Student: How does a nanobody grip a site that mixes exposed strand backbone, greasy side chains and charges that prefer water? The target is a mobile element protein from Nonomuraea.

Target sequence: MGINVELLRHEPPARPLAKGKRQERPVFTVLEQVIDWDGLLPQLLGRVYNSGRTPTIDRIDPHGYVIFDEAQVRSLLVELPQLAKVAHEESEQQMVRELQRLSTACLATPGLQLCFNGD

Starting nanobody: EVQLVESGGGLVQPGRSLTLSCAASGFTVDYLIHGWYRQAPGKQRELVAAINRLSTKYADSVKGRFTISRDNAKNSIYLQMNSLRPEDTALYYCARLLHYGGEYIPDVWGQGTQVTVSS

Tutor: It must replace the hydrogen bonds that water supplies while covering nonpolar surface. All structures and binding effects here are predictions, not experimental findings.

Numbering runs sequentially along each chain, without an antibody scheme. Initially, binder Y31 and H99 hydrogen-bond to target strand residue Q33, binder I33, A50, N52, K57 and Y104 surround target loop residue W37, and binder R53 reaches target helix residue E98. Each round mutates the parent sequence, the best nanobody so far.

Student: Is L32S/N52V/K57W an improvement or a regression?

Tutor: A large predicted regression. In the parent, L32 rests against target E32 and Q33, N52 hydrogen-bonds to the backbone of target I35, and K57 lies against target W37. The variant has no reliable pose, so blame is uncertain, though valine's side chain cannot hydrogen-bond.

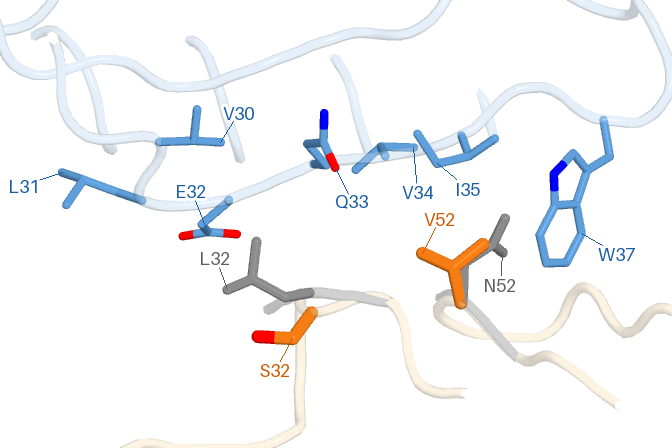
N52V and L32S overlaid on the parent's pose near target E32, I35 and W37, with old side chains gray, new ones orange and target residues blue. These views use one predicted model apiece and draw its polar contacts as dashes; a bond that most other predictions lack is treated as absent in the text.

Student: Should we expect L32W/R53V to improve the binder?

Tutor: No, expect a decline. Binder W32 only grazes target V30 and L31, V53 loses the salt bridge to target E98, and binder Y31 loses its backbone bond to target Q33. Either mutation could be responsible.

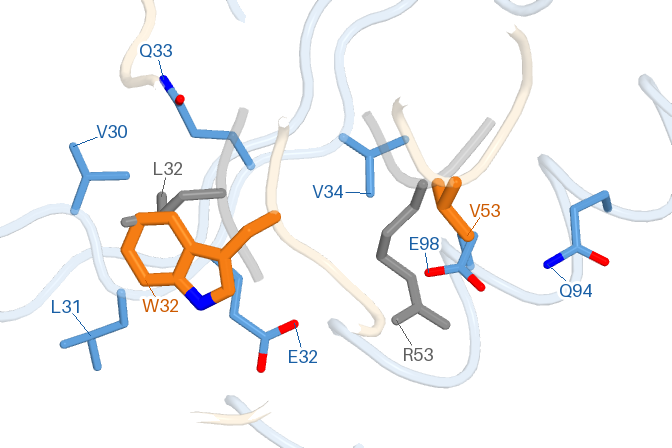
R53V and L32W near target V30 to V34 and E98.

Student: Briefly, L32G/S55K and binding?

Tutor: Predicted to impair it badly. No dependable pose emerges. Glycine removes the side chain that covers target E32 and Q33, which may matter more than replacing binder S55, a marginal contact with target W37 and D38.

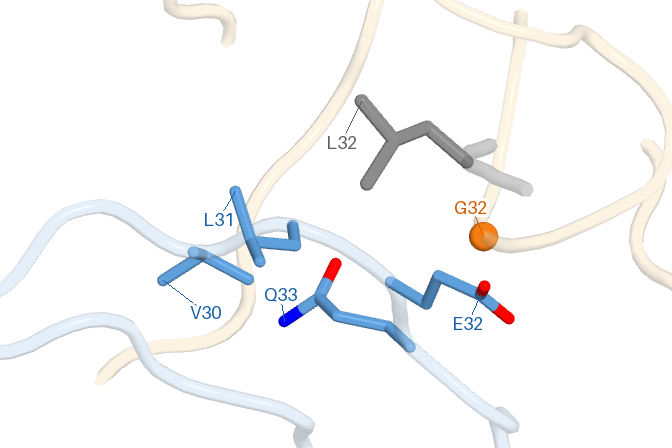
L32G beside target E32 and Q33.

Student: Say what S55M/T56F does to the interaction.

Tutor: It loosens it in the model. Binder M55 now lies against target D36, W37, D38 and L40, while F56, like the threonine, hardly reaches target W37. The added contact leaves the decline unexplained.

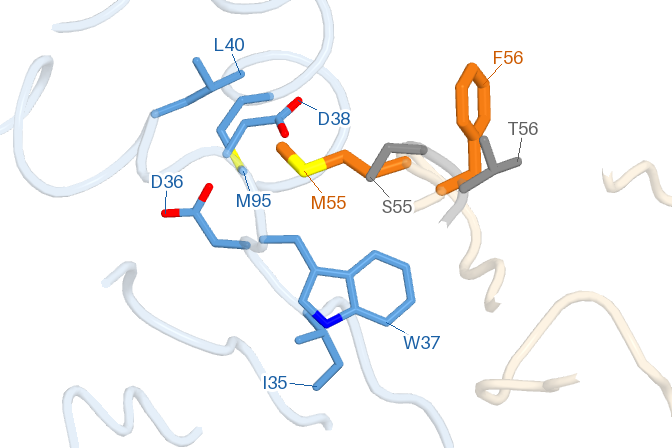
S55M and T56F near target D36, W37, D38 and L40.

Student: Would dropping L98D/Y100Q mean missing a better binder?

Tutor: No, predicted binding falls sharply. The parent's L98 and Y100 both cover target V30. The variant cannot be placed reliably, but a carboxylate and an amide are plausibly poor partners for a nonpolar valine.

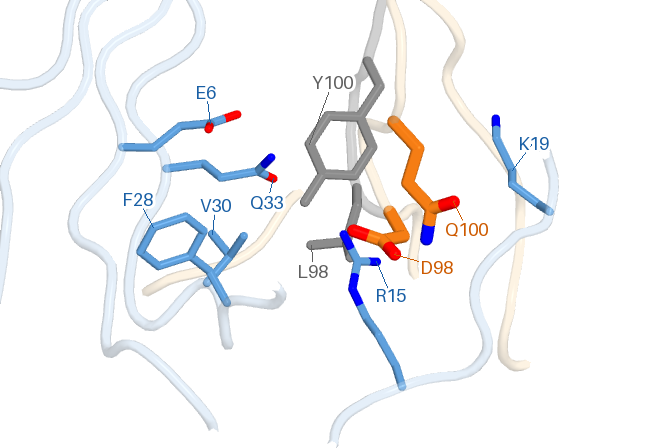
L98D and Y100Q near target E6, V30 and Q33.

Student: Is N52M/R53E a step forward or back?

Tutor: A long step back, as modelled, with no trustworthy pose. Methionine lacks the amide that bonds to target I35. Glutamate might suit target R101, but it would put a negative charge beside target E98, the arginine's former partner.

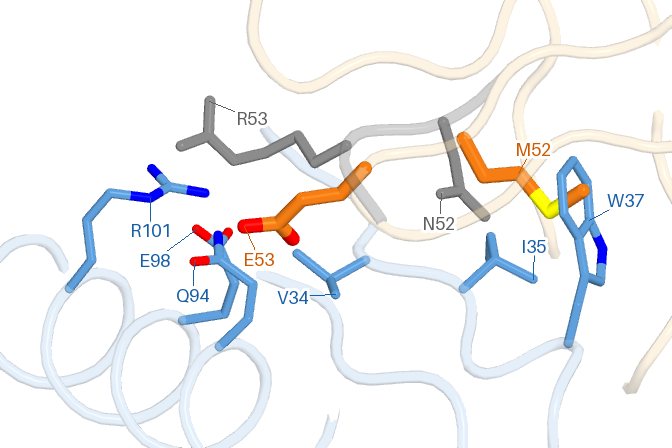
R53E and N52M overlaid on the parent's pose near target I35, E98 and R101.

Student: If we introduce L32F/L97H, should binding improve?

Tutor: No, expect a steep decline. The pose is uncertain. The parent's L97 only brushes target Q33, whereas its L32 sits against target E32 and Q33. A rigid ring may fit there poorly, although none of these rounds changes binder position 32 alone.

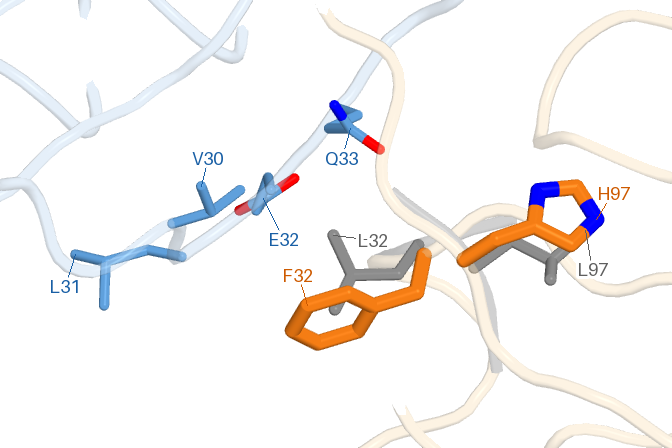
L32F and L97H beside target V30 to Q33.

Student: In short, Y31H/I51V?

Tutor: No meaningful predicted effect, so the parent sequence is still the starting one. Binder H31 keeps the contact with target E32 and the bond to target Q33, which joins two backbones and needs no particular side chain. Binder position 51 stays peripheral.

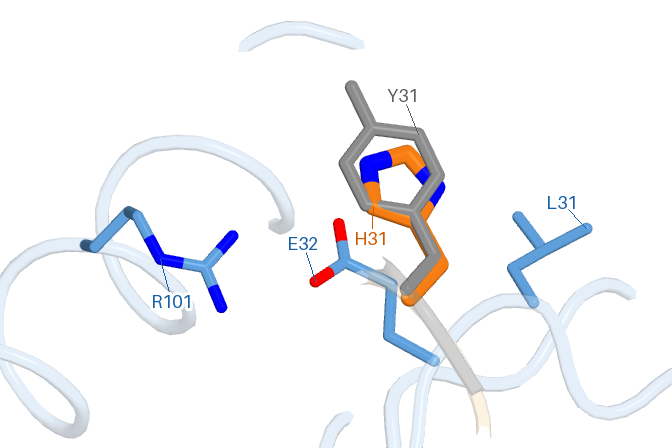
Y31H near target L31, E32 and R101.

Student: What does Y31T/H99L do to the interaction?

Tutor: It tightens it greatly in the prediction, and this becomes the parent sequence. Binder T31 preserves the tyrosine's contacts. Binder L99 gives up a hydrogen bond to target N4 but still meets target Q33 and I35. Leucine may suit that nonpolar isoleucine, but no new contact explains the gain, and neither mutation can claim it alone.

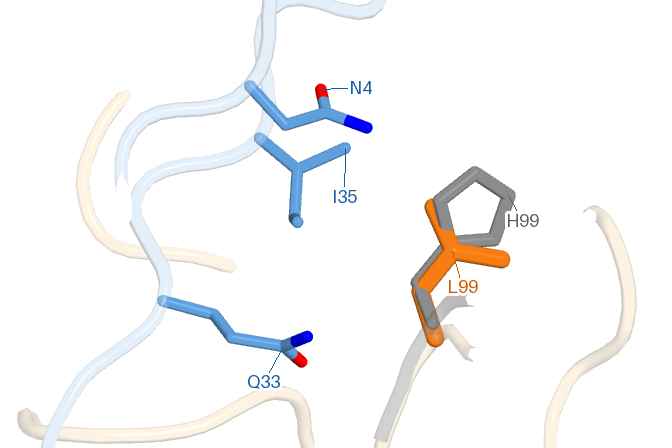
H99L near target N4, Q33 and I35.

Student: I'm tempted to skip N52Q/K57R/L99H. Would I miss an improvement?

Tutor: No, computed binding is far weaker. Binder Q52 and R57 keep their predecessors' contacts and H99 reaches target N4, but binder I33 comes away from target W37. The longer glutamine may crowd that region.

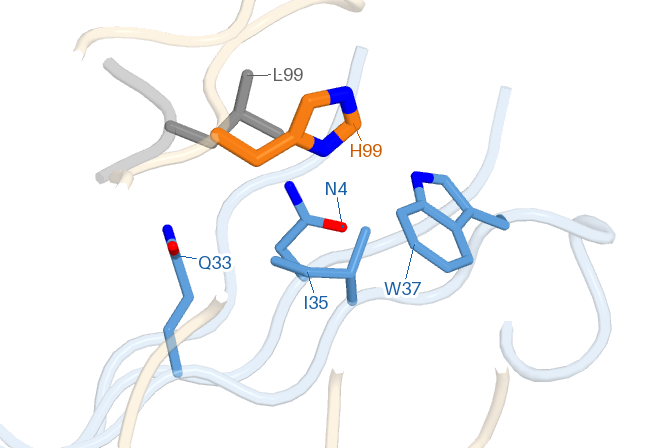
L99H near target N4, Q33, I35 and W37.

Student: Is T28P/I33A better or worse than the parent?

Tutor: Worse, by prediction. Binder position 28 has no steady target contact either way. Alanine surrenders the isoleucine's packing against target I35 and W37, perhaps leaving a gap that new hydrogen bonds elsewhere, to target N4 and E6, cannot repay. Proline could also alter the binder's loop.

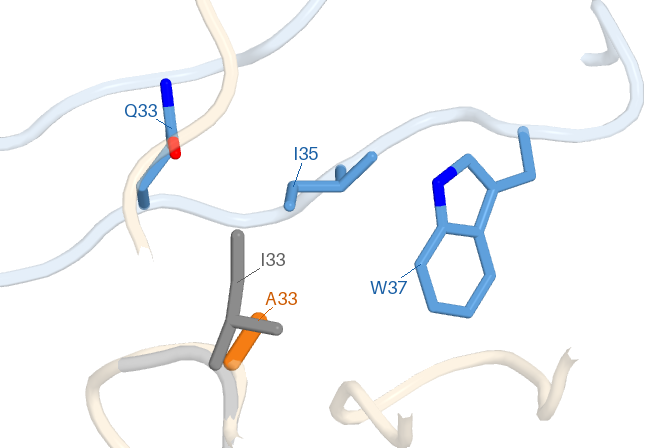
I33A near target Q33, I35 and W37.

Student: Should we expect a gain from N52Q/L99H?

Tutor: No, expect a large decline. The pair is therefore costly even without K57R. Binder Q52 still bonds to target I35 and H99 bonds to target N4, so the contacts offer no clear explanation.

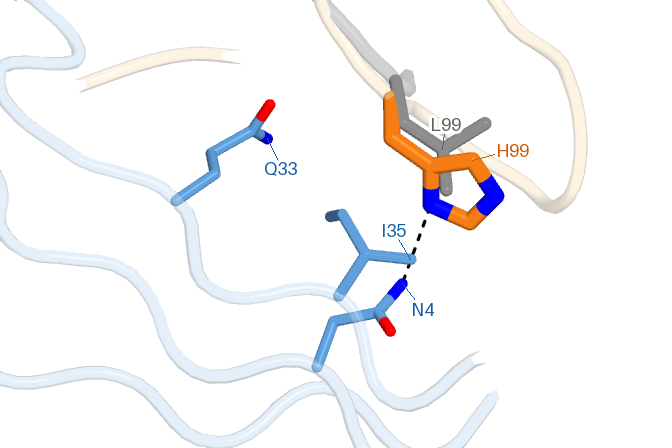
L99H beside target N4, Q33 and I35.

Student: Briefly, S55G/K57R?

Tutor: It improves predicted binding, and both mutations carry forward. Binder R57 stays against target W37 and adds a salt bridge to target D38, plausibly because its broad, flat guanidinium group can serve both. Binder G55 hardly touches the target but might let the loop adjust. Binder N52 also gains a bond to the backbone of target Q33, while binder I33 leaves target W37.

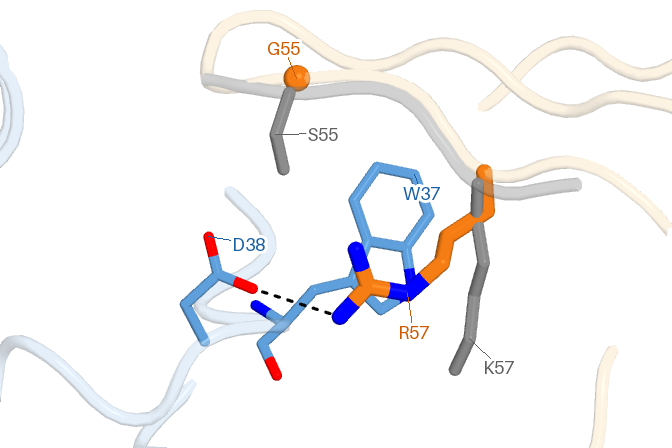
K57R and S55G beside target W37 and D38.

Student: Say what I33A/N52Q/L99H does.

Tutor: It tightens the modelled interaction, giving a new parent sequence. Binder A33 only skims target I35. Binder Q52 keeps the backbone bond there and the contact with target W37, but lets go of target Q33 and V34. Binder H99 bonds to target N4 through both backbone and side chain.

All three mutations appear in earlier losing variants. Perhaps the small alanine makes room for the longer glutamine, but the parent now also carries G55 and R57, so that pairing is only an inference.

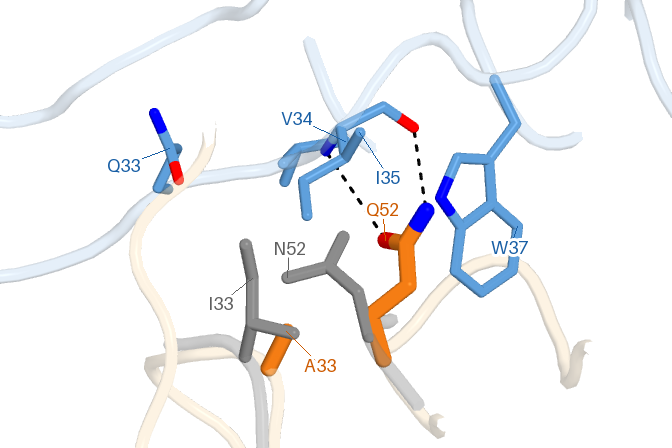
N52Q and I33A near target Q33, V34, I35 and W37.

Student: Would leaving out A33I/Q52I/G102A cost us a better binder?

Tutor: No, expected binding drops steeply. Binder I52 still touches target I35 and W37 but cannot hydrogen-bond to the backbone, and binder I33 regaining target I35 does not rescue the variant. Bonds from binder R53 to target Q94 and binder Y104 to target W37 also vanish. Binder position 102 remains marginal.

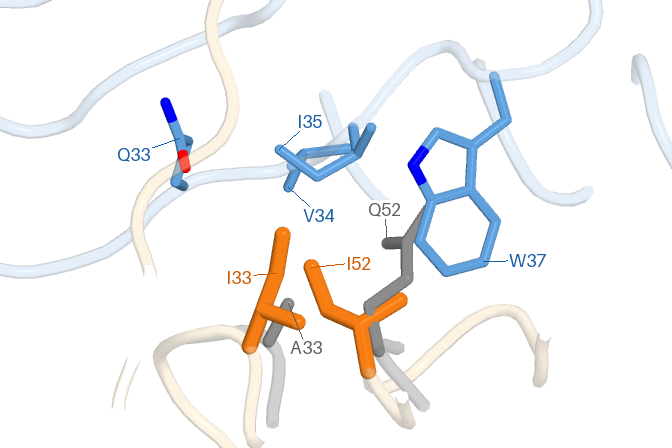
Q52I and A33I near target V34, I35 and W37.

Student: Is R53Y/R57V/L98K an improvement or a regression?

Tutor: A severe predicted regression, without a credible pose. It removes the arginines that pair with target E98 and D38, and puts a charge where leucine covers target V30. Any of these could contribute.

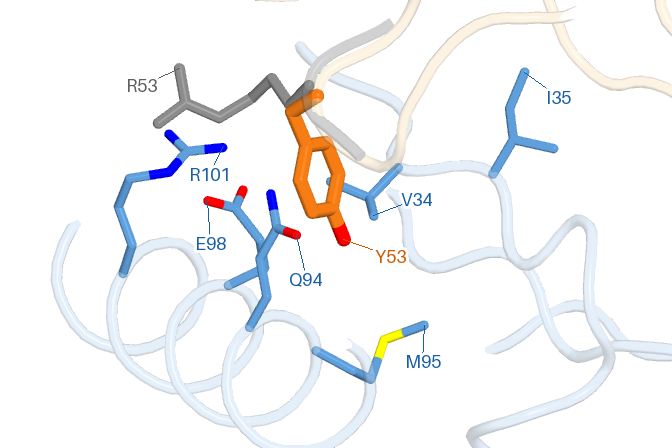
R53Y overlaid on the parent's pose near target Q94, E98 and R101.

Student: Should T31L/R57W help?

Tutor: No, expect a decline. Binder L31 retains the threonine's contacts. Binder W57 still lies against target W37 but has no charge for target D38, making the lost salt bridge the likelier cause.

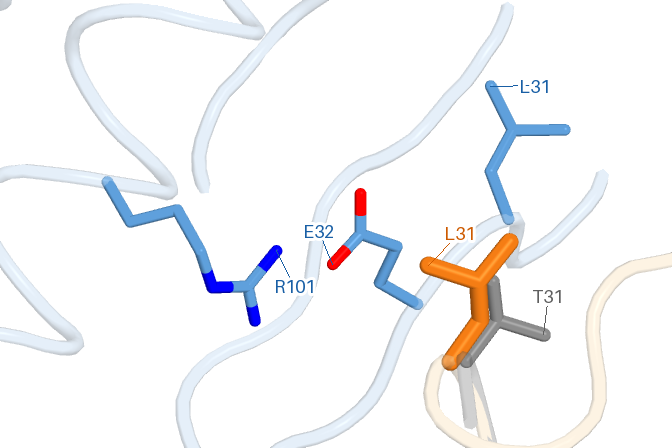
T31L near target L31, E32 and R101.

Student: And R53P/G55L, in brief?

Tutor: It strongly impairs computed binding. Proline loses the salt bridge to target E98 and the backbone bond to target Q94. Binder L55 and H99 now touch target W37, while binder Q52 loses its packing there and binder Y104 its hydrogen bond, suggesting a disturbed fit around the ring.

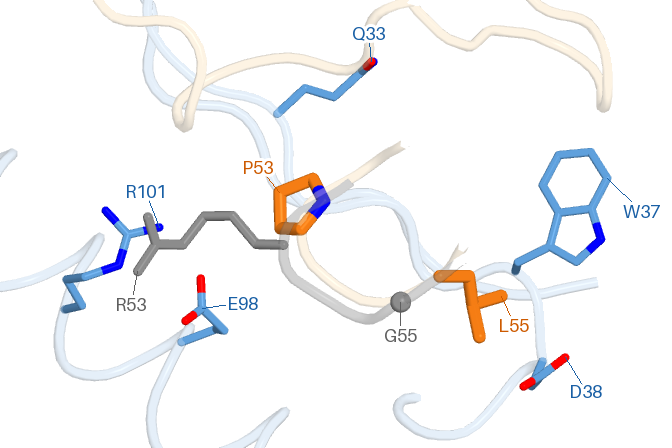
R53P and G55L near target W37, D38, E98 and R101.

Student: Which design ranks highest overall?

Tutor: The parent from round 14, predicted to bind far better than the start. It carries Y31T/I33A/N52Q/S55G/K57R, with position 99 back at histidine.

Final sequence: EVQLVESGGGLVQPGRSLTLSCAASGFTVDTLAHGWYRQAPGKQRELVAAIQRLGTRYADSVKGRFTISRDNAKNSIYLQMNSLRPEDTALYYCARLLHYGGEYIPDVWGQGTQVTVSS

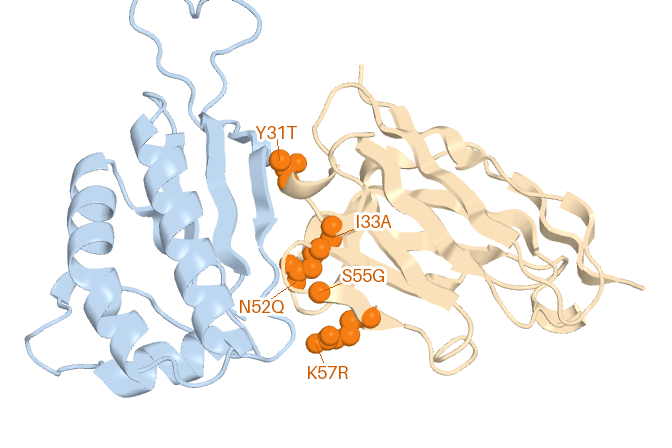
The final complex, with the target pale blue, the binder pale orange and side chains that differ from the start as orange spheres.

Student: So what does this target want from a binder?

Tutor: Along the target's strands, the predictions favor backbone bonds from binder positions 31 and 99 to target Q33. Several side chains preserve these, and the best design uses threonine and histidine. It also keeps binder L32 against target E32 and Q33, L98 on target V30 and Y100 at target E6.

At the target's loop, they favor an amide at binder 52 for the backbone of target I35, with glutamine succeeding alongside binder A33, G55 and R57. Binder Y104 bonds to target W37, and arginines at binder 57 and 53 pair with target D38 and the helix's E98.

They disfavor variants that remove those charges or that amide, replace binder L32, put a charge at binder 98 or add bulk at binder 55. Since these mutations come in groups, the preferences apply to combinations, and extra contact alone does not ensure better predicted binding.